# Fitting a nanobody to a helix and strand surface

A surface that mixes hydrocarbon with charge poses a chemical problem: a binder has to cover the greasy patches while replacing the water it strips from polar groups. The bacterial YlxP-like protein offers such a surface, formed by a helix and neighbouring strands. The structures here are models, so every effect on binding is a prediction and none is a measurement.

Target sequence: MKNNTCIIGSLVFEIEIPDAFSLKEKRRVLNSLKTKIKNKFNVSISEIGEKDIWNRSVLAVVTVSDSRNFVDEILQKVVNFFENFAYINILSIREEIL

Starting nanobody (VHH): QVQLVESGGGSVQAGGSLRLSCAASGSISSIKAMGWFRQAPGKEREGVAALTSSGVTTYYADSVKGRFTVSLDNAKNTVYLQMNSLKPEDTALYYCAANRRFIWLPPRPEDIDYWGQGTQVTVSA

Backbone model:
Amino acid sequence: MKNNTCIIGSLVFEIEIPDAFSLKEKRRVLNSLKTKIKNKFNVSISEIGEKDIWNRSVLAVVTVSDSRNFVDEILQKVVNFFENFAYINILSIREEIL
Amino acid sequence: QVQLVESGGGSVQAGGSLRLSCAASGSISSIKAMGWFRQAPGKEREGVAALTSSGVTTYYADSVKGRFTVSLDNAKNTVYLQMNSLKPEDTALYYCAANRRFIWLPPRPEDIDYWGQGTQVTVSA
């Protein structure tokens, strides 16, 4: 039996939320971002770091497909979305495709 | 294949300015990020500045923040490095780099898909 094709793509964003001055304000911004991402793209998204810092966050986004091109396209669209989301500044991006 | 050709290097006195250019050709539609590395004699190649192909997200090494500006001209497929307030410590061989993935903090040389030939920058005291 042949191997099934499983392409896993990930992005890790380090972001700044310059107008957040409490964890409550940070969560409001992150929840908005996460909800919009999940509504537009077939991805999983989670905060994986800097949870205790109200103006910073590390977010991971993951997708899976049998098509390398489809994974590449989704990751690009997610990066574009983050780049145009008004309440954050991107400090770093790291992409992996497995 | 992607080809990267640097230009604009040279010698300048401390406090001066130089502008490096890197023209990209070939299969450039797949490039997600471009940037600059440098290597001084006896040191490892280090990331200097980079940007996403959209031009929105930029990276600068701490040693060059406020003095260097990276920019992109999509019509010419050319990335620039404007270097102001140059110091002798900026003396190095400067390499253009391009990548098919988003990698920013700080990009390690082993993560880079395409390199230019390098252009020498020499800053005298």
């Amino acid at each position: 039996m042949k191997n099934n094709t499983c392409i896993i793509g990930s992005l890790v964003f380090e972001i700044e939320i310059p107008d957040a001055f409490s964890l409550k304000e940070k969560r409001r911004v992150l929840n908005s971002l996460k909800t919009k991402i999940k509504n537009k793209f077939n991805v999983s998204i989670s905060e994986i770091g800097e949870k205790d810092i109200w103006n910073r966050s590390v977010l991971a986004v993951v997708t899976v497909s049998d098509s390398r091109n489809f994974v590449d396209e989704i990751l690009q669209k997610v990066v574009n979305f983050f780049e145009n989301f008004a309440y954050i500044n991107i400090l770093s991006i790291r992409e992996e495709i497995l | 294949q992607v080809q990267l050709v640097e230009s604009g290097g040279g010698s300048v006195q401390a406090g001066g300015s130089l502008r490096l250019s890197c023209a990209a050709s070939g299969s450039i539609s797949s490039i997600k990020a471009m940037g600059w590395f440098r290597q001084a004699p006896g040191k490892e190649r280090e990331g200097v500045a980079a940007l996403t192909s959209s031009g929105v997200t930029t990276y600068y090494a701490d040693s060059v923040k406020g003095r260097f500006t990276v920019s992109l001209d999509n019509a010419k497929n050319t990335v620039y490095l404007q270097m102001n307030s140059l110091k002798p410590e900026d003396t190095a061989l400067y390499y253009c780099a391009a990548n098919r993935r988003f990698i920013w903090l700080p990009p390690r040389p082993e993560d880079i898909d395409y390199w230019g030939q390098g252009t020498q920058v020499t800053v005298s005291a």

Numbering is sequential along each chain and follows no antibody scheme. Initially, the binder's CDR2 loop gathers around target Glu83 on the helix, while CDR3 lies against the strand carrying target Ser92 to Glu95. Each step mutates the incumbent, the best design so far, and is compared with it.

## 1. Phe102Leu and Asp111Lys

What do a smaller hydrophobic side chain and a charge reversal do in CDR3?

Result: The pair is predicted to destabilize the complex, so the starting design stays. Phe102 packs against target Gln76, Val79, Ile93 and Glu95. Leucine keeps backbone hydrogen bonding to Glu95 but packs only against Val79 and Ile93. Lys111 gives up aspartate's salt bridge to target Arg94. Either loss could be responsible.

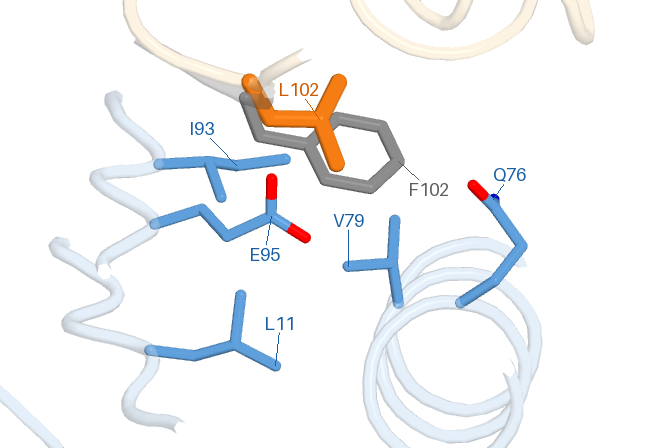
Phe102Leu near Gln76, Val79, Ile93 and Glu95, with the old side chain gray, the new one orange and target residues blue. The close-ups each come from a single predicted structure, whose polar contacts are dashed; the discussion ignores those that don't recur across predictions.

## 2. Thr57Asn

How does an amide compare with a hydroxyl in CDR2?

Result: Strong destabilization is predicted, and the mutation is dropped. Thr57 hydrogen-bonds to target Glu83 and packs against target Ile90, whereas the variant has no reliable placement. Asparagine can donate hydrogen bonds, but its different reach and missing methyl group may keep it from serving both partners.

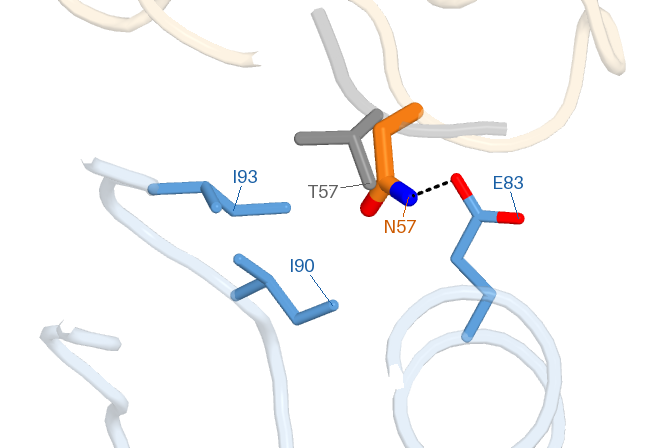
Thr57Asn beside target Glu83, Ile90 and Ile93.

## 3. Thr57Leu, Phe102Glu and Leu105Met

What happens when CDR2 becomes greasier and CDR3 more acidic?

Result: This set is predicted to destabilize the complex greatly and is discarded. No dependable binding arrangement emerges. Leu57 lacks a hydroxyl for target Glu83, and Glu102 would bring negative charge toward target Val79, Ile93 and Glu95. Methionine is a milder replacement for Leu105, which lies against target Ser92, but the effects cannot be separated.

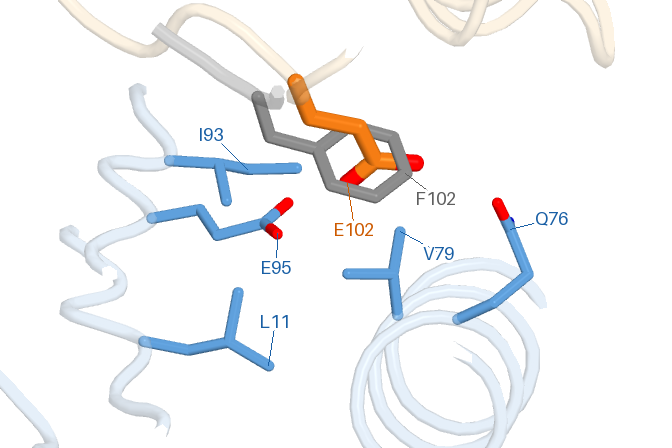
Phe102Glu, overlaid on the earlier pose, near target Val79, Ile93 and Glu95.

## 4. Phe102Arg

How does a positive side chain fare near target Glu95?

Result: The prediction is a much less stable complex, leaving the incumbent in place. The variant's position on the target is uncertain. Arginine could pair with Glu95, but it is probably a poor substitute for a ring covering target Val79 and Ile93.

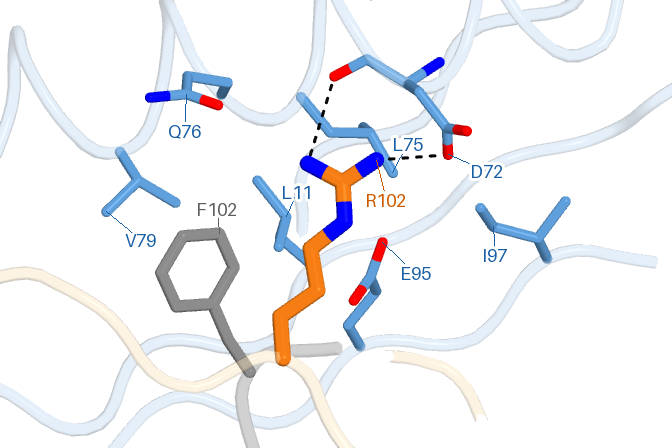
Phe102Arg among target Asp72, Gln76, Val79 and Glu95.

## 5. Lys32Arg, Phe102Tyr and Leu105Phe

What follows from arginine in CDR1 and two aromatic substitutions in CDR3?

Result: Together they are predicted to stabilize the complex, and all three enter the incumbent. Lys32 forms a salt bridge with target Glu95; Arg32 instead packs against target Gln76 and hydrogen-bonds to it. Tyr102 keeps the ring contacts with target Val79, Ile93 and Glu95 and bonds backbone to backbone with Glu95. Phe105, like leucine, rests on target Ser92, and binder Arg101 gains contact with target Ile97. No single mutation can claim the benefit.

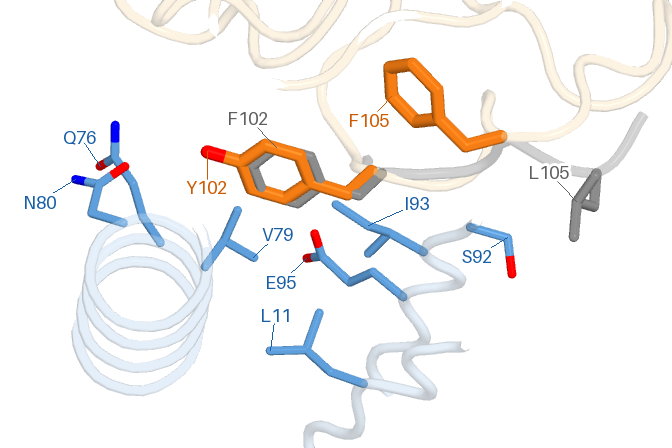
Phe102Tyr and Leu105Phe with target Val79, Ser92, Ile93 and Glu95.

## 6. Tyr102Val

What does a short, branched side chain do at this CDR3 position?

Result: Valine is predicted to destabilize the complex sharply, so tyrosine stays. Only packing against target Ile93 survives. The contacts with target Val79 and Glu95 disappear, backbone hydrogen bonds included. This suggests that the position needs size and shape as well as hydrophobicity.

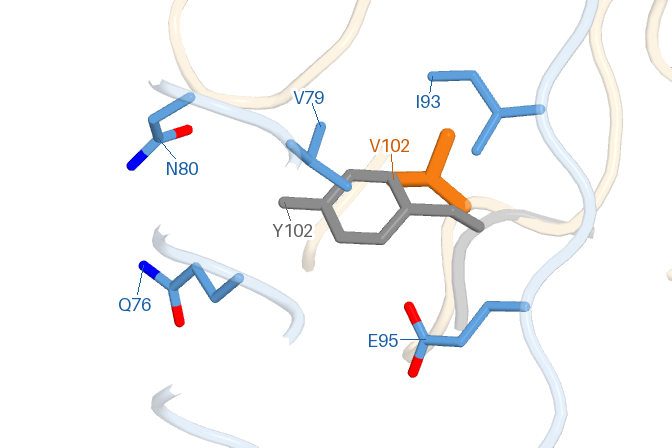
Tyr102Val near target Val79, Ile93 and Glu95.

## 7. Arg100Lys

Does it matter which positive residue occupies this CDR3 position?

Result: Predicted stability is essentially unchanged, and the incumbent keeps arginine. Neither side chain makes a lasting contact with the target, and the charge is preserved, which probably explains the indifference.

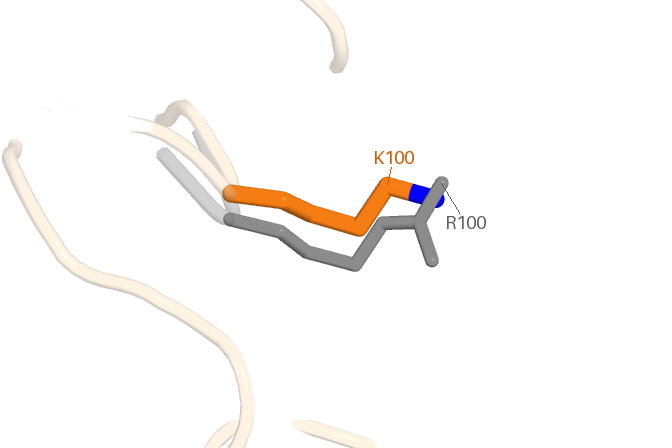
Arg100Lys, with no target residue close enough to draw.

## 8. Arg32Leu

What happens when this CDR1 side chain turns nonpolar?

Result: The mutation is predicted to destabilize the complex and is not kept. Arginine packs and hydrogen-bonds against target Gln76, while leucine only grazes Gln76 and Glu95. Binder Trp104 gains packing on target Arg94, but binder Arg101 leaves target Ile97. A long, polar side chain seems better suited to these polar neighbours.

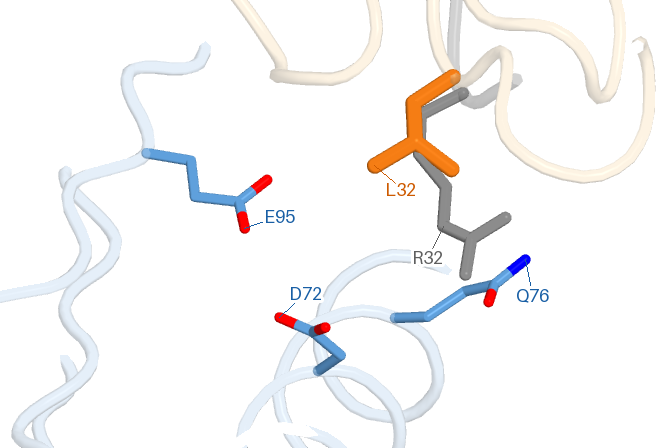
Arg32Leu near target Asp72, Gln76 and Glu95.

## 9. Pro106Tyr

What is the effect of exchanging a CDR3 proline for an aromatic residue?

Result: A less stable complex is predicted, so proline remains. Pro106 only brushes target Arg94, and tyrosine finds no regular partner. That small difference hardly explains the outcome; proline's restricted backbone may help shape the loop.

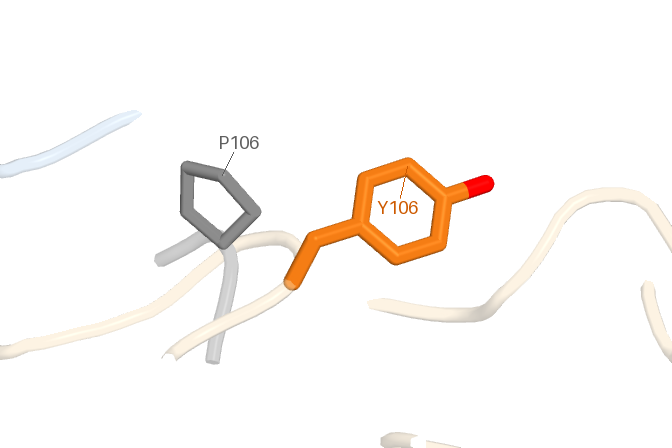
Pro106Tyr, with the old binder overlaid on the new pose and no target residue close enough to draw.

## 10. Arg100Lys and Trp104Gly

What happens when the lysine exchange accompanies removal of a large CDR3 side chain?

Result: The combination is predicted to stabilize the complex and becomes the incumbent. Trp104 makes only glancing contact with target Ile93, whereas Gly104 forms a backbone-to-backbone hydrogen bond with it. Binder Ile103 gains a backbone hydrogen bond to target Arg94, and binder Tyr102 adds packing on Arg94 and a hydrogen bond to target Gln76.

Lys100 still has no steady partner and was neutral alone in step 7, so glycine is the likely cause. Its small size and flexibility may let the loop settle along the target strand.

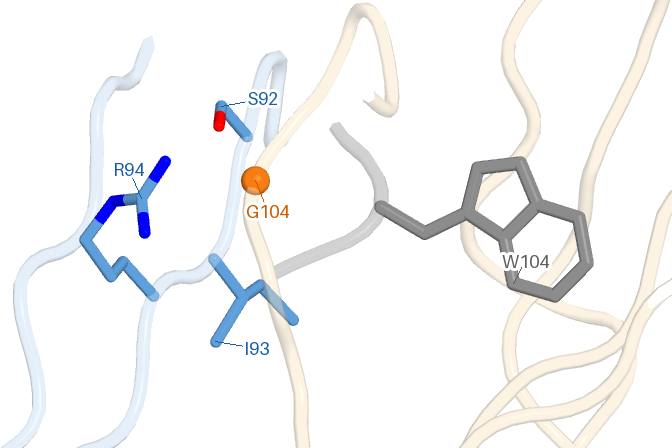
Trp104Gly beside target Ser92, Ile93 and Arg94, with the old binder overlaid on the new pose.

## 11. Tyr102Arg and Ile103Thr

How does this CDR3 loop respond to two more polar side chains?

Result: These mutations are predicted to destabilize the complex, and neither is retained. Arg102 keeps the hydrogen bond to target Gln76 and forms a salt bridge with target Glu95, but loses tyrosine's broad packing and backbone bonds. Thr103 loses the backbone bond to target Arg94. The loop's pairing shifts, with binder Phe105 replacing Gly104 as the backbone partner of target Ile93. As in step 4, charge seems not to compensate for the ring, although threonine may share the blame.

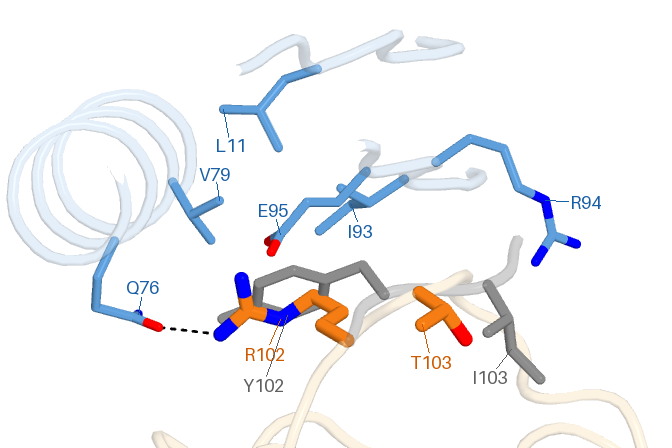
Tyr102Arg and Ile103Thr with target Gln76, Val79, Ile93, Arg94 and Glu95.

## 12. Arg32Lys and Gly104Trp

What do two of the starting residues do in the current background?

Result: Restoring them is predicted to destabilize the complex severely; the incumbent stands. Lys32 trades target Gln76 for the salt bridge with target Glu95. Trp104 packs on target Ile93 but loses glycine's backbone bond, and binder Tyr102 lets go of target Gln76 and Arg94. This fits step 10, though lysine may also contribute.

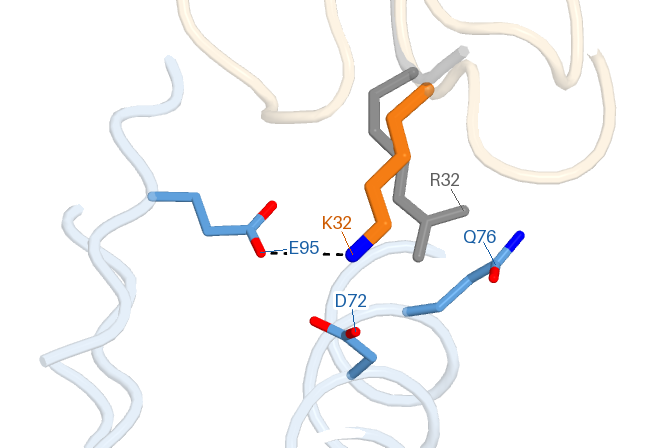
Arg32Lys near target Asp72, Gln76 and Glu95.

## 13. Gly104Asn, Phe105Tyr and Asp111Ser

How do an amide and two hydroxyls affect CDR3?

Result: A large loss of stability is predicted, and the set is rejected. Asn104 makes only slight contact with target Ile93, without glycine's backbone bond. Tyr105 still packs on target Ser92 but lacks Phe105's backbone bond to it, and Ser111 loses a marginal contact with target Arg94. Binder Tyr102 also loses its backbone pairing with target Glu95. The loop appears to peel away from the strand, though no one mutation is isolated.

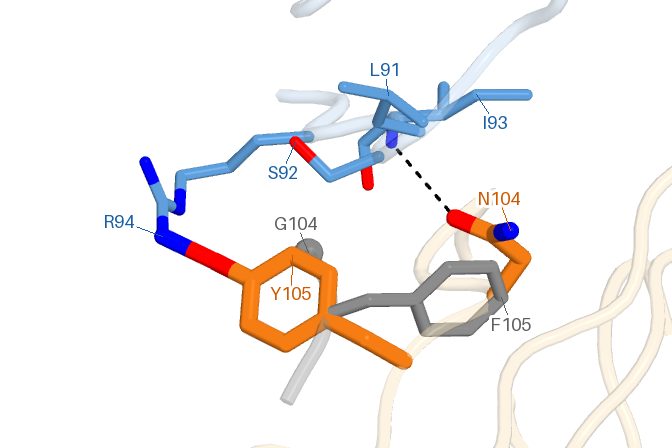
Gly104Asn and Phe105Tyr along target Leu91 to Arg94, with the old binder overlaid on the new pose.

## 14. Thr57Glu and Arg101Tyr

What comes of adding an acid to CDR2 and removing a positive charge from CDR3?

Result: The pair is predicted to destabilize the complex markedly and is set aside. The variant cannot be placed with confidence. Arg101 packs on target Glu95 but lies near the like-charged target Arg68, so tyrosine could relieve some repulsion. Glu57, however, would put an acid beside target Glu83 in place of a hydrogen-bond donor, a plausible source of the damage.

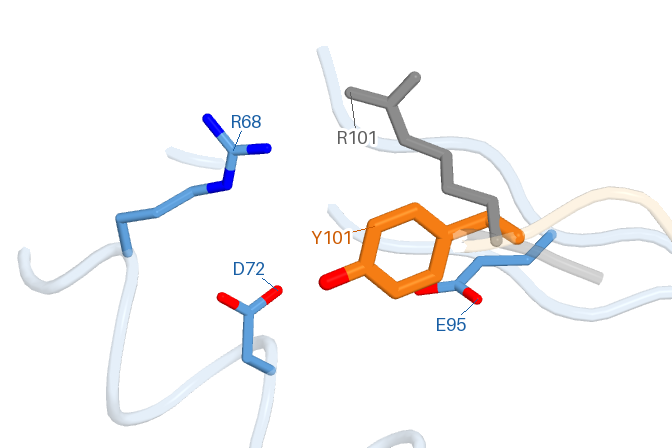
Arg101Tyr, overlaid on the earlier pose, near target Arg68, Asp72 and Glu95.

## 15. Arg101Glu, Tyr102Thr and Phe105Tyr

How does a charge reversal combine with changes at two aromatic CDR3 positions?

Result: The complex is predicted to be far less stable, so nothing carries forward. No trustworthy pose is available. Glu101 might attract target Arg68 but would also face target Glu95. Threonine resembles the valine of step 6 and is probably too short to cover target Val79 and Ile93. The share of Tyr105, at the position contacting target Ser92, is unknown.

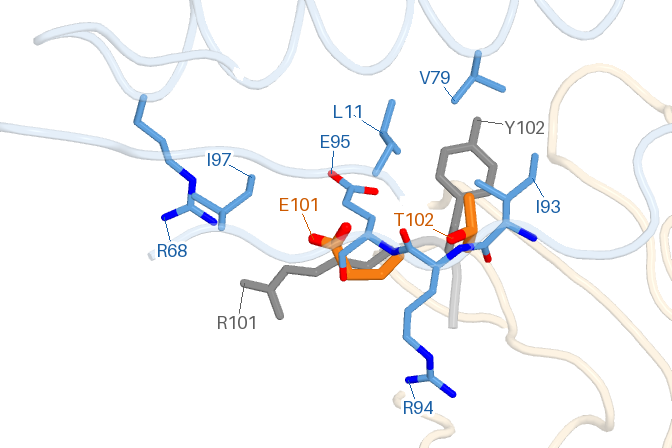
Arg101Glu and Tyr102Thr, overlaid on the earlier pose, near target Arg68, Val79, Ile93 and Glu95.

## 16. Thr52Val, Tyr102Glu and Phe105Thr

What happens when CDR2 loses a hydroxyl and CDR3 loses two rings?

Result: Heavy destabilization is predicted, and the incumbent is unchanged. The binding geometry is again unresolved. Valine matches threonine's shape but cannot make its hydrogen bond to target Glu83. Glu102 would sit near target Glu95, and Thr105 offers less surface to target Ser92. Any of these could contribute.

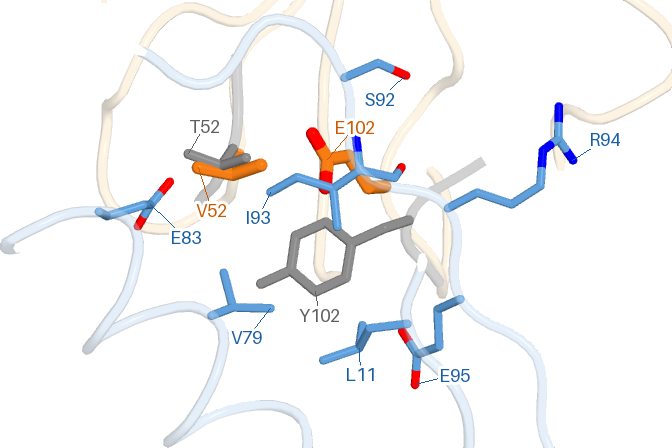
Thr52Val and Tyr102Glu, overlaid on the earlier pose, with target Val79, Glu83, Ile93 and Glu95.

## 17. Asn99Ser

What does a smaller polar residue do near the start of CDR3?

Result: Serine is predicted to stabilize the complex and joins the incumbent. Neither residue makes sustained contact with the target. Binder Arg32 and Tyr102 actually lose their hydrogen bonds to target Gln76, and Tyr102 its packing on target Arg94. The contacts therefore do not explain the gain, which may arise from the loop's own conformation.

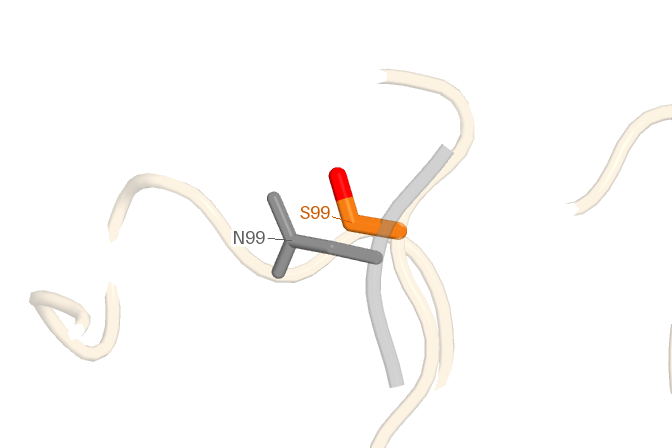
Asn99Ser, with no target residue close enough to draw.

## What this target wants from a binder

The best design comes from step 17 and carries Lys32Arg, Asn99Ser, Arg100Lys, Phe102Tyr, Trp104Gly and Leu105Phe. Its interface is modelled with confidence, and its complex is predicted to be much more stable than the starting one.

Final sequence: QVQLVESGGGSVQAGGSLRLSCAASGSISSIRAMGWFRQAPGKEREGVAALTSSGVTTYYADSVKGRFTVSLDNAKNTVYLQMNSLKPEDTALYYCAASKRYIGFPPRPEDIDYWGQGTQVTVSA

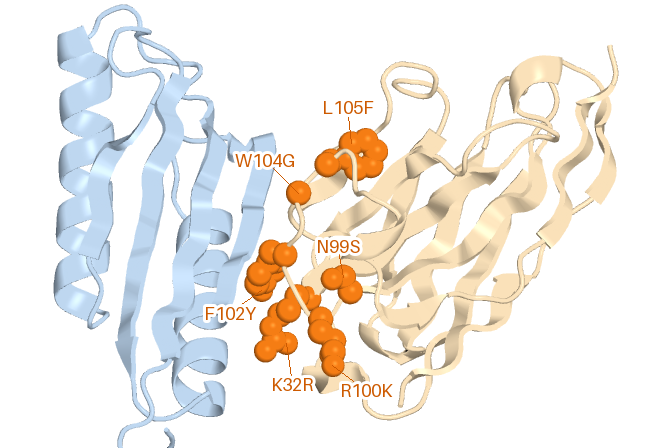
The final complex, with the target pale blue, the binder pale orange and side chains that differ from the start as orange spheres.

In CDR2, the predictions favor small hydroxyl-bearing residues around target Glu83. Binder Thr52, Ser54 and Thr57 hydrogen-bond to it while Val56 packs against it. The evidence is clearest for Thr57, which also contacts target Ile90. Nearby, binder Tyr59 packs on target Ser92 and hydrogen-bonds to the backbone of target Ile93.

In CDR3, they favor an aromatic ring at 102, covering target Val79, Ile93 and Glu95, and glycine at 104. With this arrangement the backbone of binder residues 102 to 104 hydrogen-bonds to target Glu95, Arg94 and Ile93. Proline is preferred to tyrosine at 106, and serine to asparagine at 99.

Long, basic side chains suit the polar rim in the models: binder Arg32 packs on target Gln76, and binder Arg101 forms a salt bridge with target Glu95 and packs on target Ile97. Binder Arg108 remains near target Arg94, a possible repulsion that no step tests.

The predictions argue against replacing Thr57, putting short or charged side chains at 102, adding bulk at 104, and trading ring packing or backbone pairing for a salt bridge.